The target is a DUF4325 domain-containing protein, possibly one domain of a longer chain. The site, bound here by a modelled nanobody, spans strands, neighbouring helices and loops. All structures and outcomes are computed rather than measured, so they may be mistaken.

Target: MTKIELYNYTGDFAENKDIAKDLRINCIEPNIVNDSVQLDFNNITSATQSFIHALISNVIRINGVDVLDRLYFKNCNDQIKTIINIVVDYVQDGIFIDPEDM

Starting nanobody: QVQLQESGGGLVQAGGSLRLSCTTSGLTFSRSILSWFRQAPGEEREFVGAISISGGSTDYADSVKGRFTISRDNAKNTFYLQMNSLKTEDTAVYYCAAGRRFFIDDAGDYEYWGQGTQVTVSS

Predicted complex (target, then binder):
């Protein structure tokens, strides 16, 4: 299992889409094919929907919904849990596609 | 049908040790996580730790890290929580849980639960 402490990259506000995309490409995608990835939101007080979308949407879209058995979220406050559920639901419904997050 | 059953709870003095067991049936183990939670009176269920079934990887709440260890015995379909250096704040009902969606430390994300076993740590 690969563990990623998001605070080390974002500080307490997870809003920067470029940081999210870099984490996705460099840390999540290389490790999710045959292993598990844990995203640790410790000390993250808020996140934007665009950050969460850039971080995880393409991972789910490319690997299929079964990837959620290997993608874990820890230390999420209620706001962040709500955003993650919204993003996952949109990806599963095919509603939210942003080519710049690819 | 998935079933989980905890055992091994009891009364123990502070500084002591206790081992809990969770016997499972009906679980598909290839990609499942088994987690331990605990609940003190008047509080919400708190994440204690988890073990990945396929990889043997473990994770723990900060409050128990270094004192508690999760292990498994695949031949017996049984998971263990070894609790060392127990403190009075460890007093709770301990539950094993399975079938989470993707929030590893959110009790509301788990589908299957045992009945719980009481652990009481006296000073």
């Amino acid at each position: 299992m690969t563990k990623i402490e998001l605070y080390n990259y974002t500080g307490d506000f997870a809003e920067n889409k470029d940081i999210a995309k870099d984490l996705r490409i460099n840390c999540i995608e290389p490790n999710i094919v045959n292993d598990s990835v844990q995203l640790d939101f410790n000390n993250i007080t808020s996140a934007t929907q665009s950050f969460i979308h850039a971080l995880i949407s393409n991972v789910i879209r490319i690997n299929g919904v079964d990837v959620l058995d290997r993608l874990y979220f820890k230390n999420c406050n209620d706001q962040i849990k709500t955003i993650i559920n919204i993003v996952v639901d949109y990806v599963q419904d095919g509603i939210f596609i942003d080519p710049e997050d690819m | 049908q998935v079933q989980l059953q905890e055992s091994g709870g009891g009364l123990v003095q502070a500084g002591g040790s206790l081992r809990l067991s969770c016997t499972t049936s009906g679980l598909t183990f290839s990609r499942s996580i088994l987690s331990w939670f605990r609940q003190a009176p008047g509080e919400e269920r708190e994440f204690v730790g988890a073990i990945s079934i396929s990889g043997g990887s473990t994770d723990y709440a900060d409050s128990v890290k270094g004192r508690f260890t999760i292990s498994r015995d695949n031949a017996k379909n049984t998971f263990y929580l070894q609790m060392n250096s127990l403190k009075t704040e460890d007093t709770a009902v301990y539950y094993c849980a399975a079938g989470r969606r993707f929030f590893i430390d959110d009790a509301g994300d788990y589908e299957y639960w045992g009945q719980g076993t009481q652990v009481t740590v006296s000073s």

Numbering is sequential along each chain, not by an antibody scheme. The site centres on the target's Y72, F73 and K74 strand. Each trial makes substitutions in the parent, the best nanobody so far.

Trial 1. What does T28→S + F102→Y + G108→R do? In CDR3, F102 packs against target L68, F73 and V88; T28 and G108 make no lasting contact.

Result: The variant is a far poorer predicted binder. Y102 hydrogen-bonds to target N85 and R108 pairs with target D78, but the nanobody shifts and loses packing on target Y72 and K74. No single substitution can be blamed.

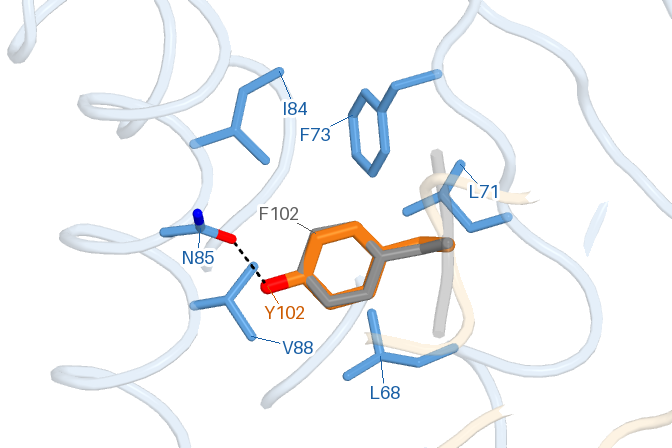
F102→Y among target L68, F73, N85 and V88, with the old side chain gray, the new one orange and target residues blue. Dashes in these pictures mark polar contacts in a single prediction; the text follows the consensus of the predictions, so the two can differ.

Trial 2. D106 in CDR3 forms a salt bridge with target K81. How does D106→P fare?

Result: Predicted binding is greatly reduced. Proline makes no lasting contact, and the nanobody shifts, loosening contacts with target K3, Y72 and K74. The lost charge probably matters, though proline may also distort the loop.

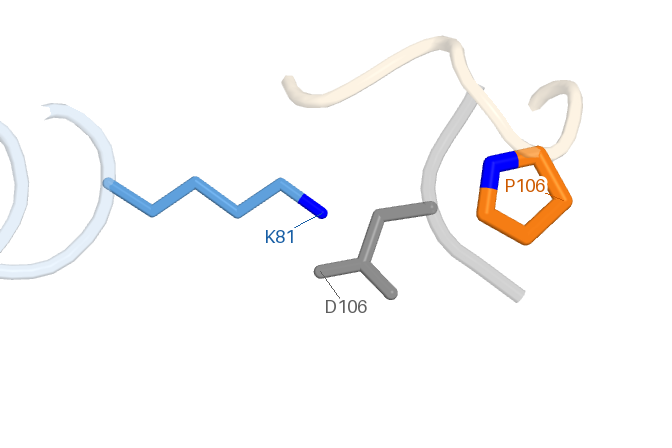
D106→P beside target K81.

Trial 3. What follows from F102→L + I104→W + D105→Y? F102 and I104 make backbone hydrogen bonds with target F73; I104 and D105 lie against target K74.

Result: This is a much poorer predicted binder, with no reliable docking. Reshaping so much of CDR3 may disturb its pairing with the target strand.

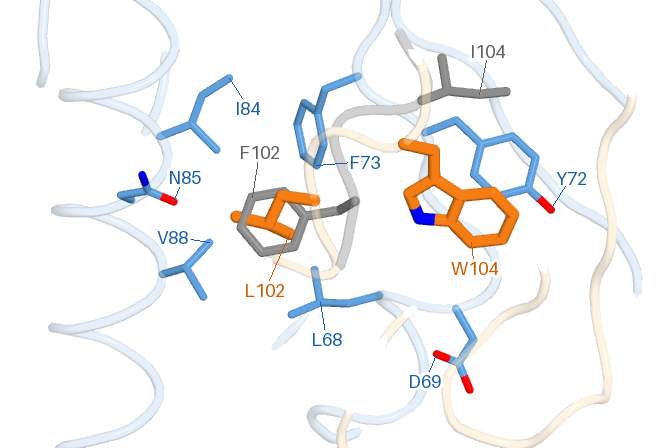
F102→L and I104→W near target L68, Y72 and F73.

Trial 4. G55 in CDR2 has no lasting contact, while F102 sits against target L68, F73 and V88. What about G55→S + F102→Y?

Result: Predicted binding is improved, giving a new parent. Y102 keeps the L68 and F73 contacts, drops V88 and hydrogen-bonds to target N85. S55 makes no lasting contact, so the tyrosine hydroxyl is a plausible, though not isolated, cause.

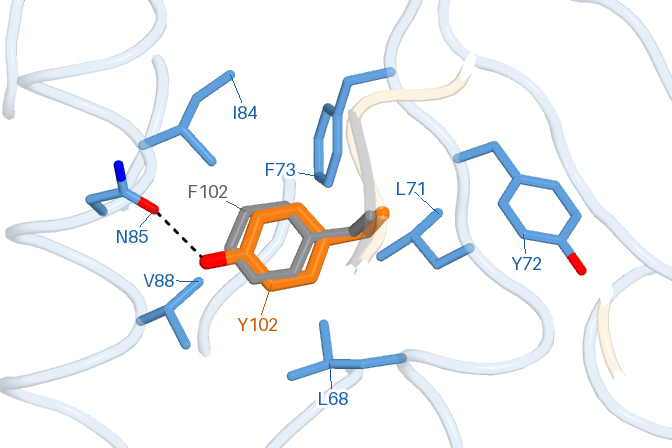
F102→Y near target L68, F73 and N85.

Trial 5. I104 rests on target Y72 and K74, and D106 pairs with target K81. What is the effect of I104→M + D106→E?

Result: Predicted binding is sharply reduced, and no dependable pose emerges. Hydrophobicity and charge are preserved, so side-chain shape or length may matter at either position.

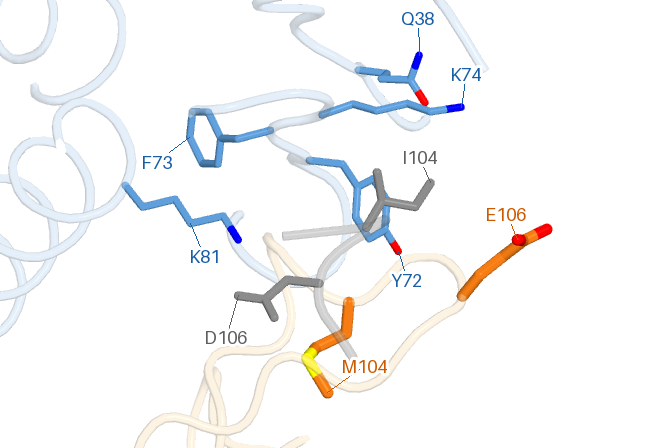
I104→M and D106→E with target Y72, K74 and K81.

Trial 6. F103 in CDR3 nestles among target F73, C76, K81, I84 and N85. What happens with F103→A?

Result: The variant is a far poorer predicted binder and cannot be placed reliably. Alanine would leave this largely nonpolar pocket empty, suggesting that the ring is an anchor.

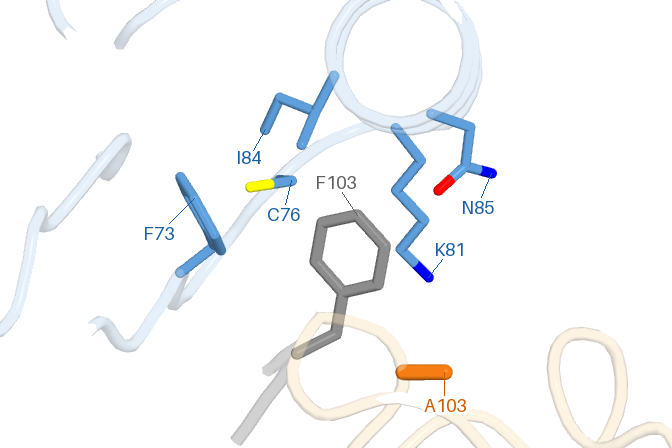
F103→A among target F73, C76, K81, I84 and N85.

Trial 7. How does S52→Y + R100→Y + Y102→W compare? S52 has no lasting contact, R100 grazes target D69, and Y102 meets target L68, F73 and N85.

Result: Predicted binding is reduced. Both new tyrosines reach target Y72, but W102 lacks the L68 and N85 contacts, and framework Y60 loses its hydrogen bond to target K74. The added packing apparently does not cover these losses.

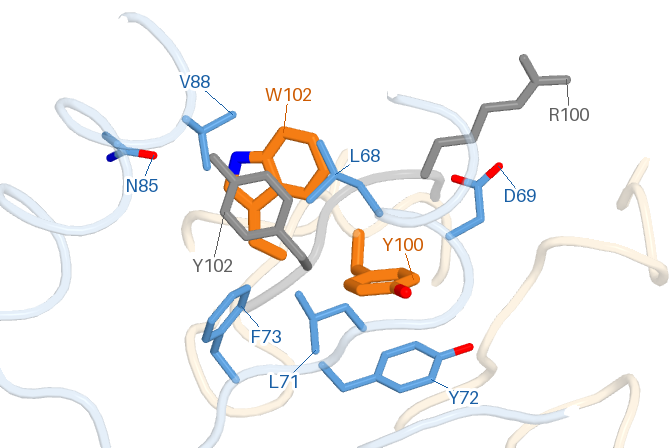
Y102→W and R100→Y near target L68, Y72, F73 and N85.

Trial 8. T58 brushes target K3, R101 brushes target L68 and N85, and F103 occupies its pocket. What does T58→D + R101→L + F103→D do?

Result: It yields a much poorer predicted binder without a trustworthy pose. Putting a charge in place of the anchoring ring is the likeliest cause.

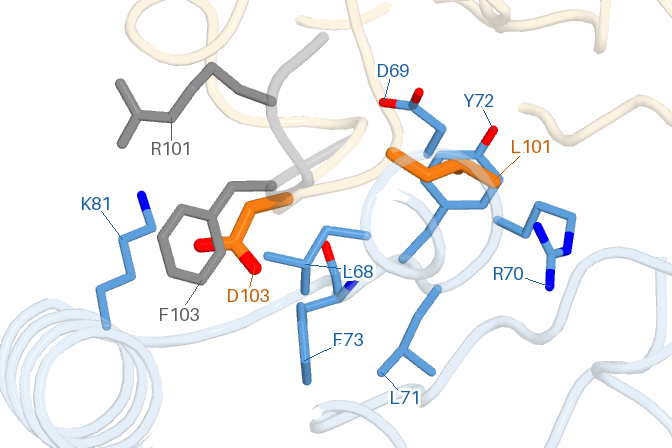
F103→D and R101→L, overlaid on the parent's pose, near target L68, F73 and K81.

Trial 9. G108 in CDR3 has no lasting target contact. What happens with G108→R alone?

Result: The variant is a better predicted binder and becomes the parent. R108 forms a salt bridge with target D78, which seems to outweigh the nearby positive charge of target K81 and the loss of Y102's bond to N85. Y102 and R108 are therefore compatible; the contacts do not explain why the nanobody shifts in trial 1.

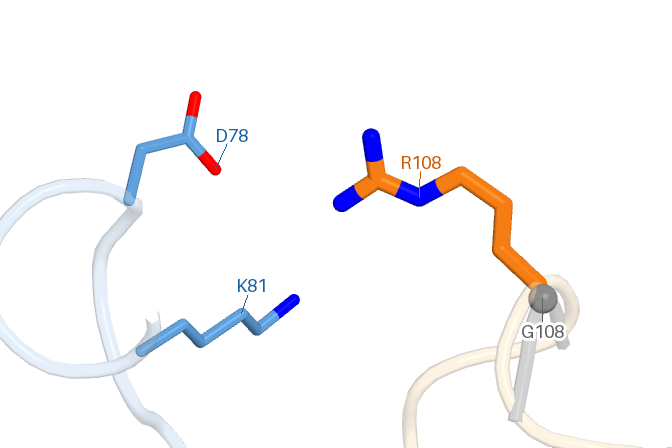
G108→R beside target D78 and K81.

Trial 10. S52 and G99 lack lasting contacts, while I104 lies on target Y72 and K74. What comes of S52→G + G99→Q + I104→L?

Result: Predicted binding is improved, and all three substitutions carry forward. L104 keeps the backbone pairing and packs against target Q38 and Y72. In CDR2, S54, S55 and S57 gain contacts with target D69, Y72 and S36, respectively. Glycine may let that loop settle closer, but the credit cannot be divided.

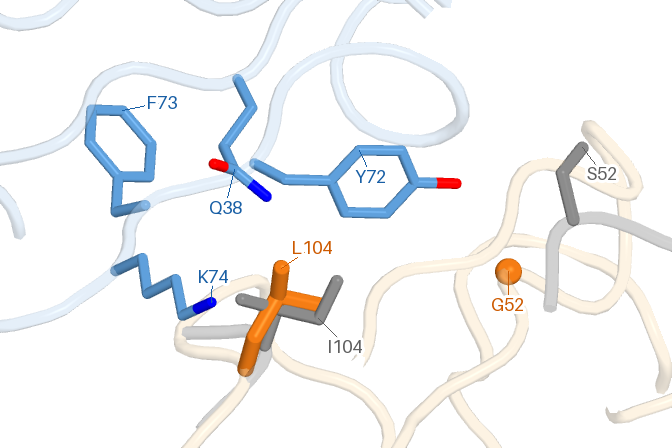
I104→L and S52→G near target Q38, Y72 and K74.

Trial 11. What about S57→A + R101→G + A107→P? S57 touches target M1 and hydrogen-bonds to target S36, R101 bonds to target N85, and A107 has no lasting contact.

Result: This is a better predicted binder and the next parent. A57 still touches M1, but both hydrogen bonds disappear, so the contacts do not explain the gain. Glycine and proline might favor the bound shape of CDR3.

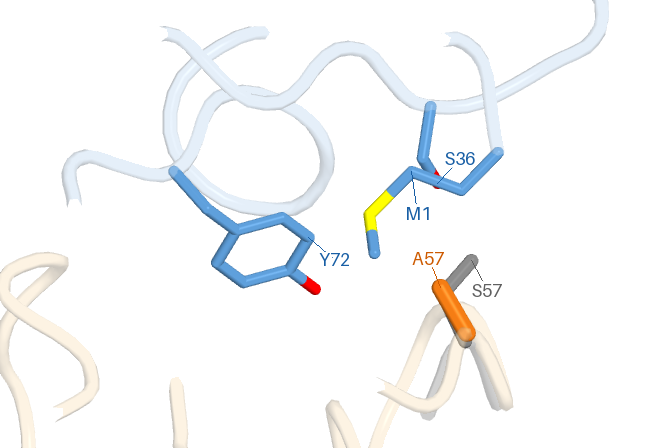
S57→A near target M1, S36 and Y72.

Trial 12. Y102 bonds to target N85, F103 fills its pocket, and R108 pairs with target D78. How does Y102→F + F103→N + R108→L fare?

Result: Predicted binding is greatly reduced, leaving no reliable pose. The starting design docks with F102 and without R108, so suspicion falls mainly on the small, polar N103.

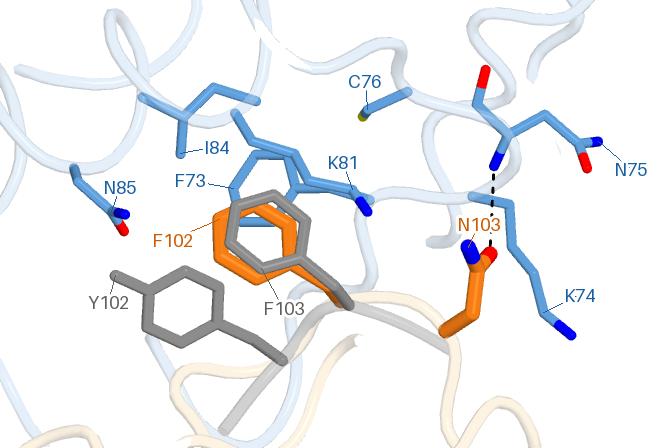
Y102→F and F103→N near target F73, I84 and N85.

Trial 13. What does I33→W + F103→V + D105→Q do? I33 in CDR1 touches target Y72, F103 sits in its pocket, and D105 contacts target K74 and the N75 backbone.

Result: The variant is a far poorer predicted binder. Q105 keeps those contacts and W33 adds others, but V103 falls short of target I84 and N85, and D59 loses its salt bridge to target K3. An underfilled pocket probably contributes.

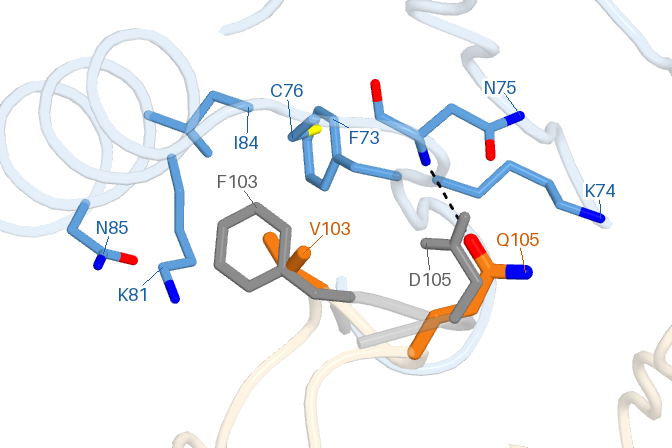
F103→V and D105→Q with target F73, K74, N75, I84 and N85.

Trial 14. S32 in CDR1 makes no lasting contact. What is the effect of S32→T?

Result: Predicted binding is essentially unchanged, and the parent stays. Threonine likewise does not engage the target.

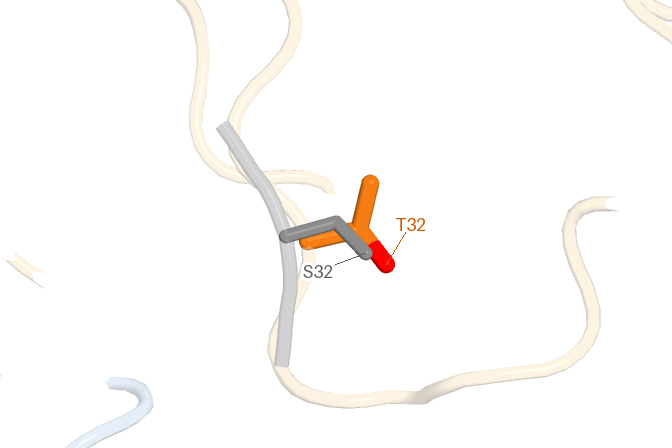
S32→T, with no target residue near enough to draw.

Trial 15. I33 touches target Y72, D59 bridges target K3 and K74, and D105 lies against K74. What follows from I33→G + D59→Q + D105→N?

Result: Predicted binding is sharply reduced, with no dependable docking. Removing acids beside the target's lysines is a likely cause, though the lost isoleucine may also count.

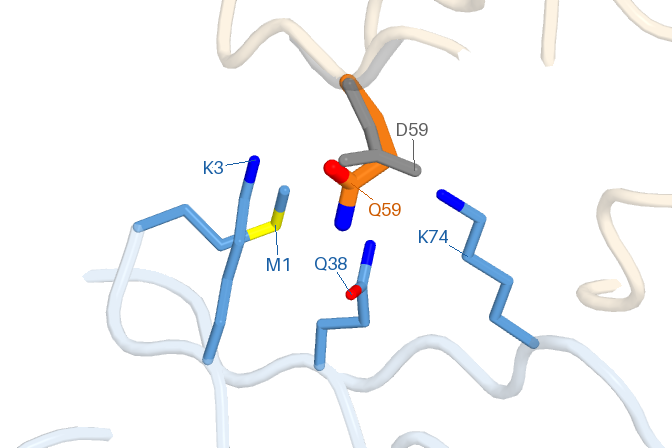
D59→Q, overlaid on the parent's pose, near target K3, Q38 and K74.

Trial 16. I53 in CDR2 has no lasting contact. How does I53→V compare?

Result: It is about as good a predicted binder as the parent, which is retained. Valine also stays clear of the target.

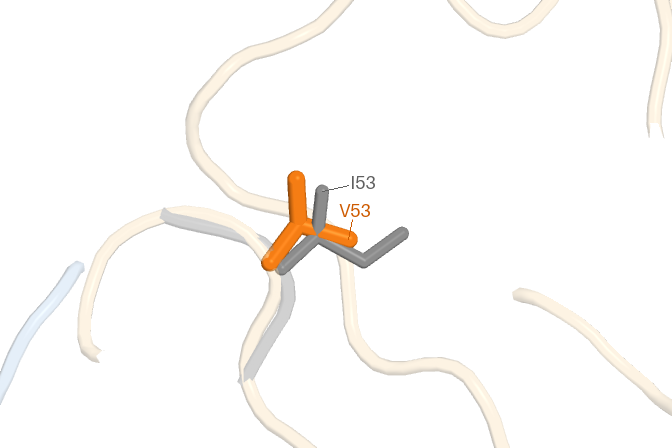
I53→V, with no target residue in drawing range.

Trial 17. What happens with S30→H + A57→W + D105→E? S30 grazes target D69, A57 touches target M1, and D105 meets target K74 and N75.

Result: Predicted binding is much reduced. H30 reaches target D66, W57 spreads over target M1, S36 and Y72, and E105 forms a salt bridge with K74. However, hydrogen bonds from S55 to Y72 and from position 105 to N75 vanish, as does L104's packing on target Q38. The larger side chains may disrupt a close fit.

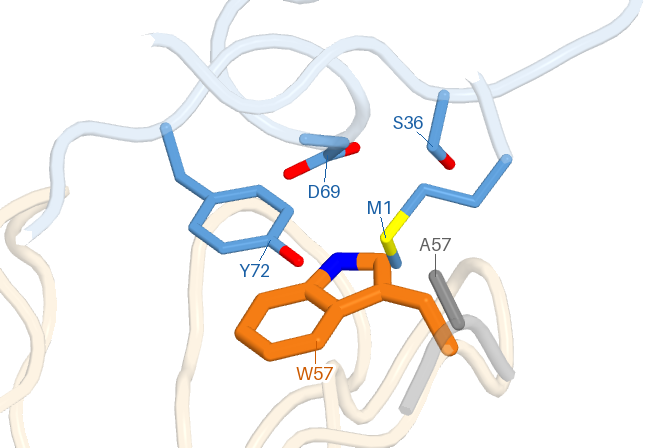
A57→W near target M1, S36 and Y72.

The best design comes from trial 11 and is a far better predicted binder than the start, with a confidently modelled interface. It carries S52→G + G55→S + S57→A + G99→Q + R101→G + F102→Y + I104→L + A107→P + G108→R.

Final nanobody: QVQLQESGGGLVQAGGSLRLSCTTSGLTFSRSILSWFRQAPGEEREFVGAIGISSGATDYADSVKGRFTISRDNAKNTFYLQMNSLKTEDTAVYYCAAQRGYFLDDPRDYEYWGQGTQVTVSS

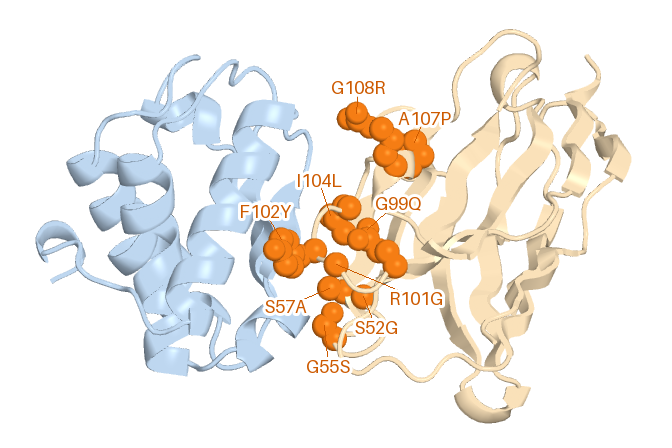
The final complex, with the target pale blue, the nanobody pale orange and substituted side chains as orange spheres.

The predictions favor a CDR3 that pairs its backbone with target F73 through positions 102 and 104, with phenylalanine at 103 filling the adjacent pocket. Tyrosine suits 102, between target L68 and N85, and leucine suits 104, against target Q38 and Y72. Around this core they favor complementary charges: D59 for target K3 and K74, D106 for target K81, and R108 for target D78. Aspartate at 105 and small residues at 52 and 57 also appear preferable, though these are only tested in combinations. The predictions argue against shrinking or making polar the side chain at 103, placing proline at 106, and adding bulky rings around target Y72 just to gain contacts.